# A nanobody on the helix of a LuxR-type domain

The surface this nanobody covers is a short loop and the helix that follows it, on an HTH luxR-type domain-containing protein from the Terrabacteria group. It mixes greasy side chains with polar and charged ones. All structures and binding effects here come from modelling, and none is a laboratory measurement.

The target sequence: MWRLSMKHLTKRELEVCKYLTQGLDNSEIAARLFISRHTVKIYVSSIIEALGAKNRTEAAYILAKRNIM

The starting nanobody: EVKLVESGGGLVQPGGSLRLSCAASGSIFSFLIMGWYRQTPGKQRDLVADITRGGSTDYGDSVKGRFTISRDNTKNTVYLQMNSLKPEDTAVYYCYGIDKSKESYWGQGTQVTVSS

Structure prediction before any mutation:
Amino acid sequence: MWRLSMKHLTKRELEVCKYLTQGLDNSEIAARLFISRHTVKIYVSSIIEALGAKNRTEAAYILAKRNIM
Amino acid sequence: EVKLVESGGGLVQPGGSLRLSCAASGSIFSFLIMGWYRQTPGKQRDLVADITRGGSTDYGDSVKGRFTISRDNTKNTVYLQMNSLKPEDTAVYYCYGIDKSKESYWGQGTQVTVSS
């Protein structure tokens, strides 16, 4: 059960997950999605919480490993 | 039901100024982020500017130095001062907010047209 959150991730949040696994920082993600860095920071926080990760680095690792399966 | 209501759009000459306002109605709560996006036909919505509850701002590259965003947290209202307007600024401008539950809200949009 690699998606553990009871929260509903938006389509935008799922796009952010993709870029997290590619190693982009918040400014790079913001530029790709044409949104603010503030909005990216909120999405990253939601993703970290949804995955039960300790931080951004662990969240990216979880997403990359789980998506290989 | 929360609604975002834009005002202040219209037709203006190049080099002119406009001030957009957007007020939240139907609820008494604070947005984490309020801001503005714009869209031209055939393109996706692009960030114009947003501002956090604490006053931290972010701007799209094409509007830096010309546009200024501000907010009044007590009225749940965000403002966009647009100076030195160019024909390229012609678009539908959408008010945008994210509340404490991380829900996104969009206004109906207001047309800004910059034409000589």

Residues are numbered sequentially along each chain, without an antibody numbering scheme. The target's loop carries Phe34, Ile35 and Ser36, and its helix presents Arg37, His38, Thr39, Ile42, Tyr43 and Ser46. The binder's framework meets the loop, while its three variable loops, CDR1 to CDR3, meet the helix. Every swap is made in the binder, and each mutant is compared with the parent sequence, the best design up to that point.

## Along the target's loop and helix

What L32R with T57A produces is essentially unaltered predicted binding, so the parent sequence stays. In CDR1, arginine rests against the target's Ile42 as leucine does, plausibly using the greasy stem of its side chain. Position 57 in CDR2 only grazes the target's Arg37 and His38, as either threonine or alanine. Nearby, the binder's Asp50 and Ser56 lose their hydrogen bonds to His38, though Ser56 gains a backbone one.

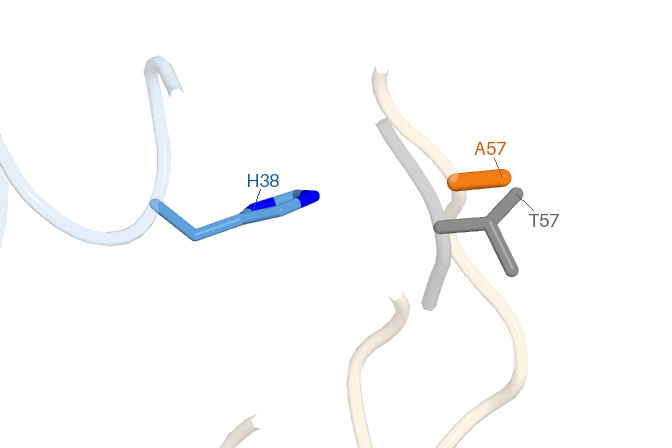
T57A beside the target's His38, with the old side chain in gray, the new one in orange and the target in blue. Only one of the repeated predictions is pictured each time, with dashes for its possible hydrogen bonds; the discussion ignores those that don't recur across predictions.

After Y96F and S104V, the binder is predicted to hold the target more loosely than the parent sequence does. Both CDR3 residues start at the fringe of the interface, Tyr96 near the target's Thr39 and Tyr43, and Ser104 near Tyr43. Each swap removes a hydroxyl, but the mutant has no reliable modelled position, and such faint original contacts do not explain the loss.

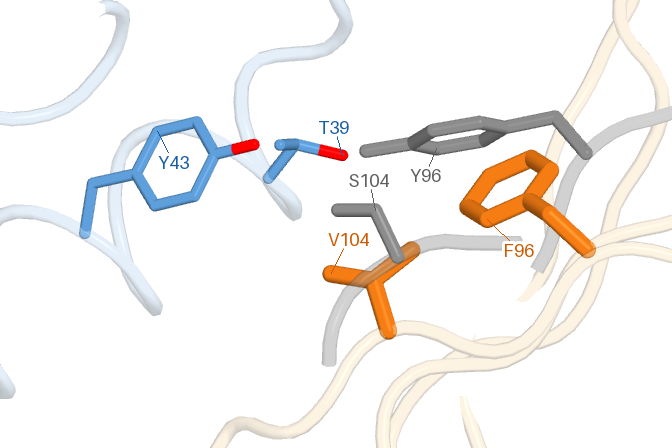
Y96F and S104V with the target's Thr39 and Tyr43.

Probably, T57A with D58N leaves the binder gripping less tightly, the model predicts. Asp58 in CDR2 lies against the target's Ser36, hydrogen-bonds to the backbone of Arg37 and forms a salt bridge with its side chain. Asparagine keeps the shape without the charge, and no clear binding arrangement emerges. Since T57A is tolerated in the first mutant, suspicion falls on D58N, although it is not tested alone.

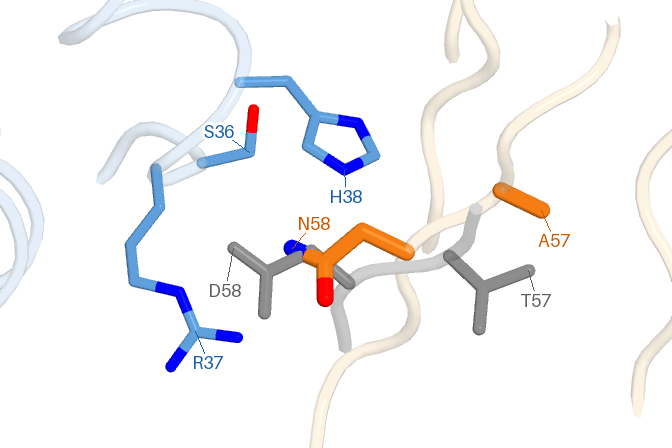
D58N and T57A with the target's Ser36, Arg37 and His38.

What I33P and D50N produce together is weaker predicted binding. Ile33 in CDR1 leans on the target's His38 and Ile42, while Asp50 in CDR2 hydrogen-bonds to Ser36 and His38. Proline constrains the backbone, and asparagine replaces a hydrogen-bond acceptor with a donor. Either could be disruptive, and the model cannot place this mutant with confidence.

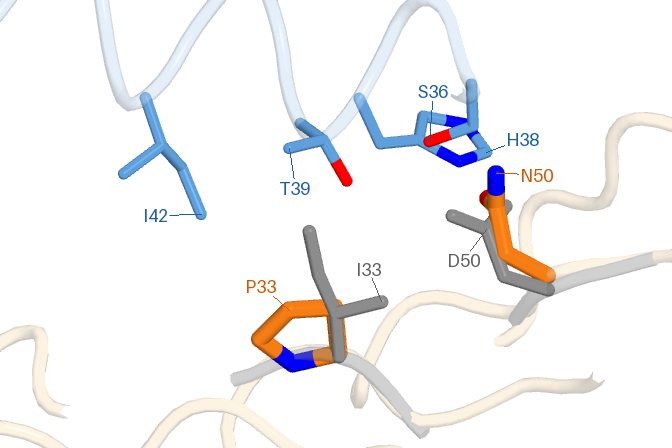
I33P and D50N, laid onto the parent's pose, with the target's Ser36, His38, Thr39 and Ile42.

After D58N and K102N, the modelled hold is looser than that of the parent sequence. Lys102 in CDR3 stretches across the target's Ile42 and Ser46, with a hydrogen bond to Ser46 and a salt bridge to Glu49. Asparagine is short and neutral, so this pair removes the charges behind both starting salt bridges. The docking is uncertain, and the blame cannot be divided.

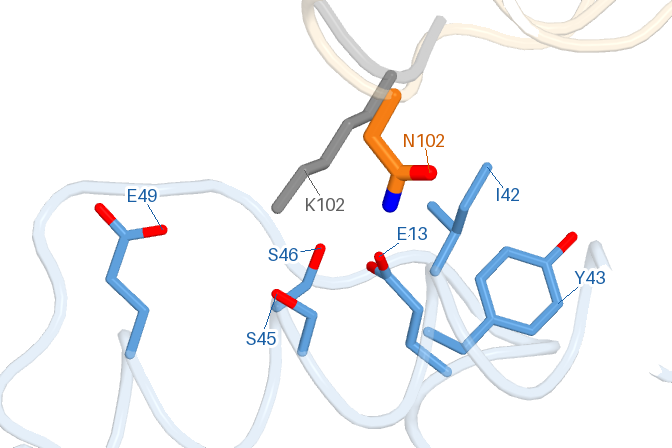
K102N, laid onto the parent's pose, with the target's Glu13, Ile42, Tyr43, Ser45, Ser46 and Glu49.

## CDR2 at the start of the helix

D58L probably leaves the binder attached more tightly, by prediction, and this mutant becomes the parent sequence. Leucine gives up aspartate's salt bridge and hydrogen bond and instead nestles against the target's Arg37 and His38. The binder's Asp50 now presses on His38 too, while Ser56 loses its hydrogen bond there and framework Leu47 loses its contacts with the target's Phe34 and Ile35.

So position 58 does not need a charge. An exposed salt bridge often earns little, because both partners must shed water to form it. Leucine may do better by covering the nonpolar stem of arginine and the histidine ring, something polar asparagine would do poorly.

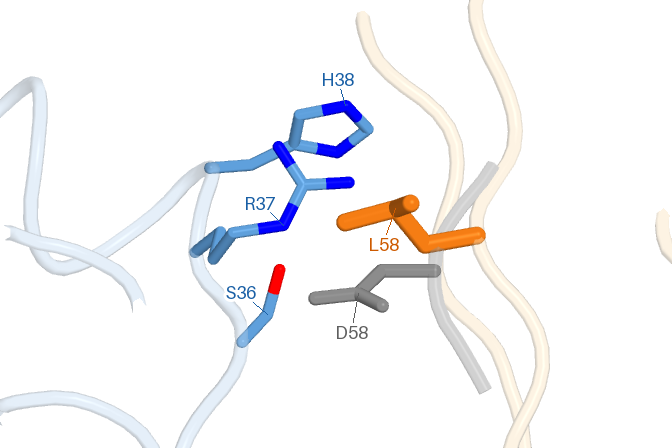
D58L with the target's Ser36, Arg37 and His38.

What T52H produces is a weaker computed interaction. Thr52 in CDR2 is a compact residue lying directly against the target's His38. A histidine ring may be too bulky for that spot, though the mutant yields no dependable structure of the complex to confirm it.

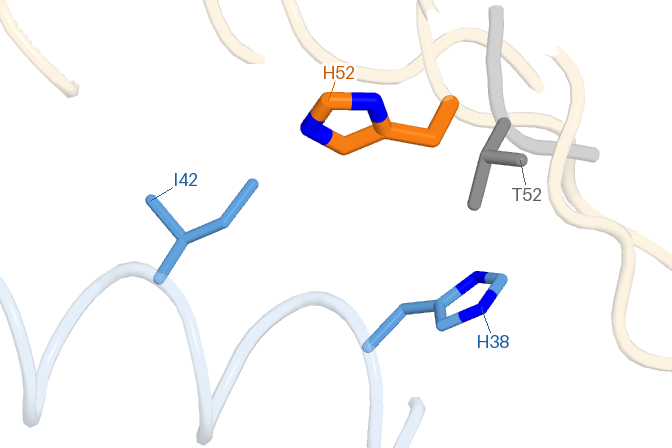
T52H with the target's His38 and Ile42.

## CDR3 and its neighbours on the helix face

After I98Y, the binder is expected to hold on more loosely than the parent sequence does. Ile98 in CDR3 sits against the target's Thr39. Tyrosine brings a long, rigid ring with a polar tip, and the model no longer settles on a placement. The site may lack room for an aromatic side chain.

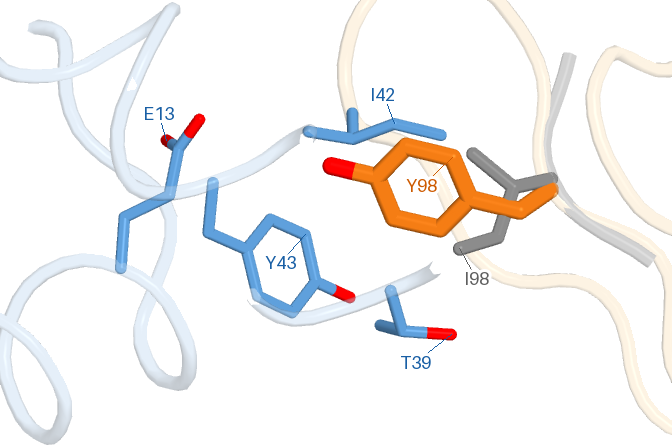
I98Y, laid onto the parent's pose, with the target's Glu13, Thr39, Ile42 and Tyr43.

Together, I33V and S104E probably leave the binder bound far more tightly in the prediction, and both pass into the parent sequence. Ile33, by now touching the target's His38, Thr39 and Ile42, shrinks to a valine that touches only His38. Where Ser104 hardly reaches Tyr43, glutamate lies against it and hydrogen-bonds to it. It also extends to the target's Arg12, on another helix, making close contact and a salt bridge.

Around them, the binder's Tyr96 gains a hydrogen bond to Thr39, and Ile98 shifts from Thr39 to Ile42. The new charge pair is an attractive explanation, but the smaller valine may also let CDR3 settle, and neither swap is tested alone.

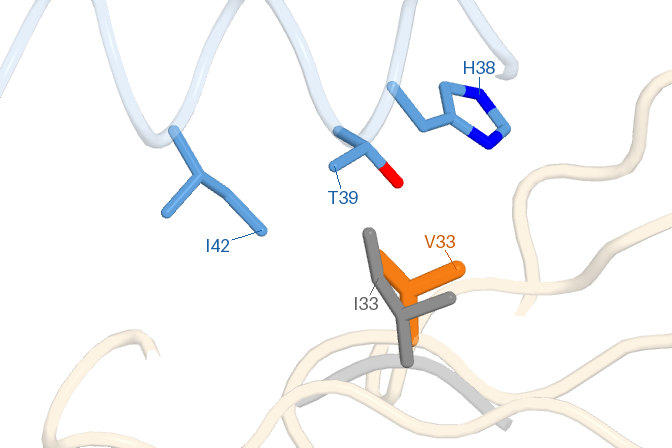
I33V with the target's His38, Thr39 and Ile42.

What Y96W produces is much weaker predicted binding. Tryptophan is wider than tyrosine and lacks its hydroxyl, so it is unlikely to reproduce the new hydrogen bond to the target's Thr39. With no trustworthy arrangement for this mutant, both lost bonding and crowding remain possible causes.

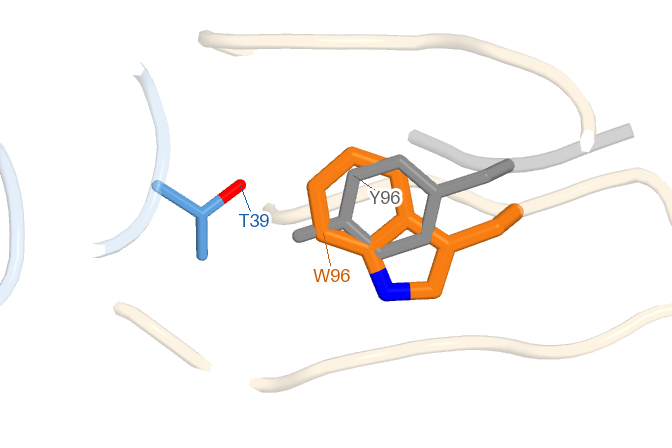
Y96W with the target's Thr39.

After L58F and Y96F, the computed hold is far looser than that of the parent sequence, and the binder's position becomes uncertain. One phenylalanine replaces the leucine fitted against the target's Arg37 and His38, and the other removes the hydroxyl that bonds to Thr39. Every mutant lacking Tyr96 fares worse, which suggests that the tyrosine matters, but the ring at 58 could contribute here too.

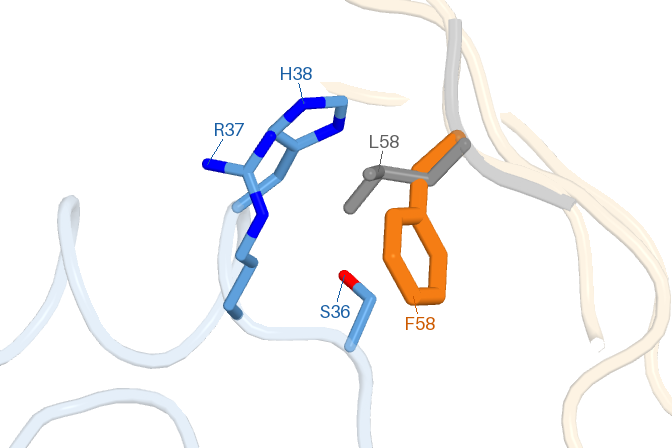
L58F with the target's Ser36, Arg37 and His38.

K102H probably leaves the binder much less tightly bound, according to the model. In the parent sequence, Lys102 lies along the target's Ile42, Tyr43 and Ser46. Histidine keeps Ile42 and Ser46 and even adds contact and a hydrogen bond with the target's Glu13, but it loses Tyr43. A new hydrogen bond apparently cannot replace lysine's long, flexible chain or its charge, both of which the earlier asparagine also lacks.

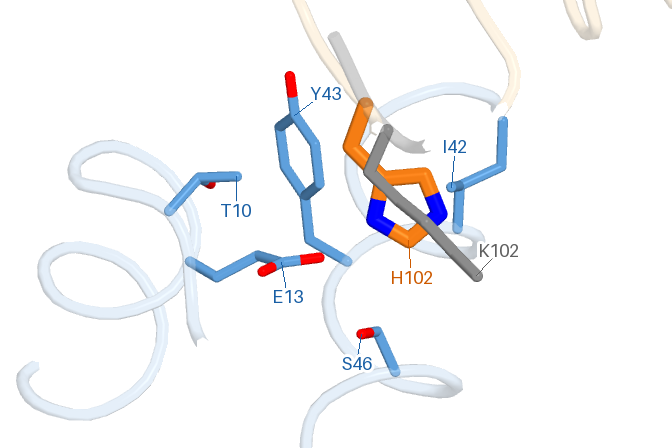
K102H with the target's Thr10, Glu13, Ile42, Tyr43 and Ser46.

What D50T with I98M produces is a large drop in predicted binding. Asp50 touches the target's His38 and hydrogen-bonds to both it and Ser36, a double role that shorter, neutral threonine would struggle to fill. Methionine puts a floppy, unbranched chain where Ile98 meets the target's Ile42 and Tyr43. The model finds no convincing fit, and either swap could be responsible.

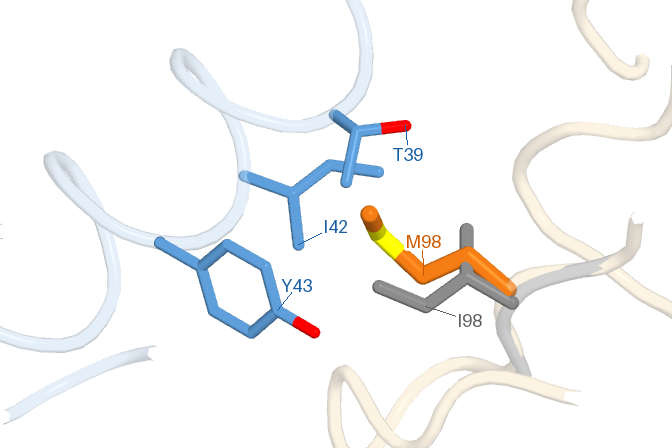
I98M, laid onto the parent's pose, with the target's Thr39, Ile42 and Tyr43.

After S30G and I98L, the binder is predicted to hold on more tightly than the parent sequence does, and both swaps are kept. Position 30 in CDR1 makes no lasting contact as serine or glycine. Leucine at 98 retains the target's Ile42 and Tyr43 and adds Thr39. The binder's Lys102 gains a backbone hydrogen bond to Tyr43, while Glu104 loses its bond to that residue.

Leucine branches farther from the backbone than isoleucine, which may help it span the helix face without tyrosine's bulk or methionine's flexibility. An indirect effect of glycine on CDR1 cannot be excluded.

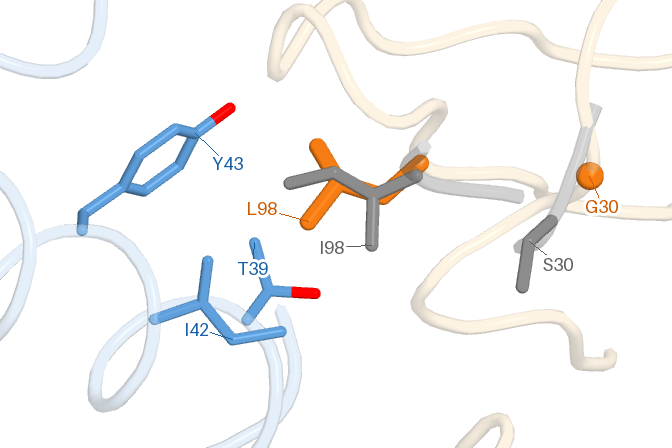
I98L and S30G with the target's Thr39, Ile42 and Tyr43.

## Around the target's His38

Probably, S56R with T57K leaves the predicted grip about as tight as before, so neither is adopted. Ser56 in CDR2 has regained its hydrogen bond to the target's His38. Arginine trades that for packing against the ring and brings its positive charge near the target's Lys41. Lysine at 57, like threonine, only brushes His38, and the binder's Leu58 loses touch with it. Gains and losses may simply cancel.

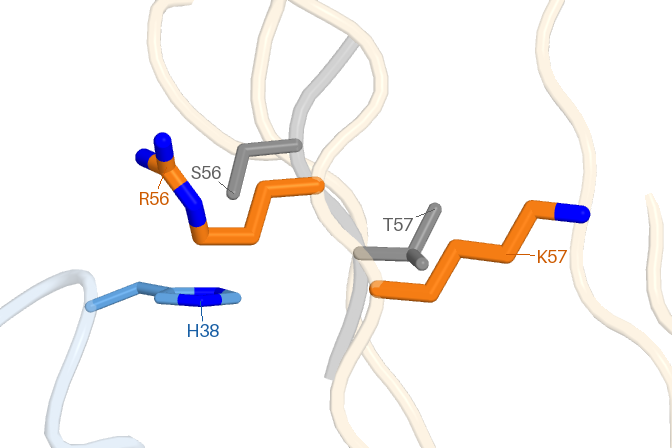
S56R and T57K with the target's His38.

What V33H produces is far weaker modelled binding, and the parent sequence stands. Histidine keeps valine's contact with the target's His38 and adds both packing and a hydrogen bond with Thr39. The binder's Glu104 recovers its bond to the target's Tyr43, while Lys102 loses its backbone bond there. These contacts do not explain so large a drop, though a polar ring may be costly to bury where a small greasy side chain fits.

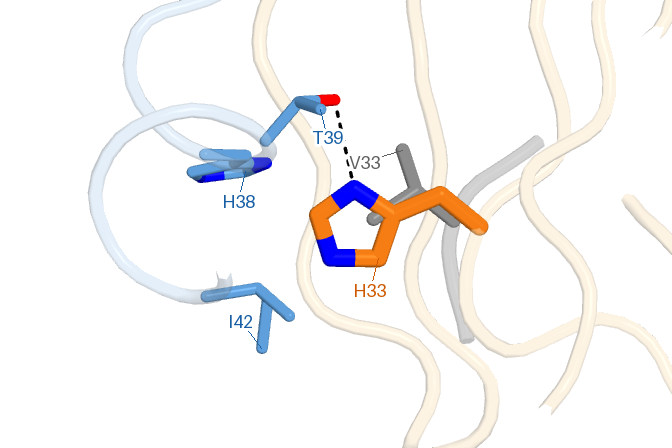
V33H with the target's His38, Thr39 and Ile42.

## What this target wants

The best design overall carries S30G, I33V, D58L, I98L and S104E. It is predicted to bind far better than the starting nanobody, with moderate confidence in the modelled interface.

Its sequence: EVKLVESGGGLVQPGGSLRLSCAASGSIFGFLVMGWYRQTPGKQRDLVADITRGGSTLYGDSVKGRFTISRDNTKNTVYLQMNSLKPEDTAVYYCYGLDKSKEEYWGQGTQVTVSS

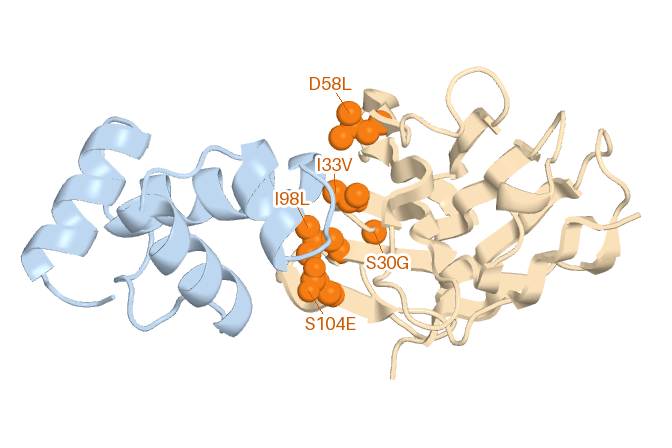
The final complex, with the target in pale blue, the binder in pale orange and side chains that differ from the start as orange spheres.

The predictions favor modest aliphatic side chains along the target's helix: the binder's Val33 on His38, Leu58 on Arg37 and His38, and Leu98 across Thr39, Ile42 and Tyr43. Compact Thr52 also rests on His38, and the framework's Tyr37, Gln44 and Leu47 cover the target's loop.

Around that packing, they favor well-placed polar groups on the binder: Asp50 bonding to Ser36 and His38, Tyr96 to Thr39, a long Lys102 reaching Ser46, and Glu104 paired with Arg12. Positions 32, 56 and 57 appear tolerant, with no gain from the swaps tried.

What they disfavor most consistently is a new ring in a close-fitting site. Histidine at 33, 52 or 102, tryptophan at 96 and tyrosine at 98 each weaken predicted binding on their own, even where a hydrogen bond is gained. Replacing Asp50 or removing the hydroxyl of Tyr96 also looks risky, although that evidence comes from paired swaps.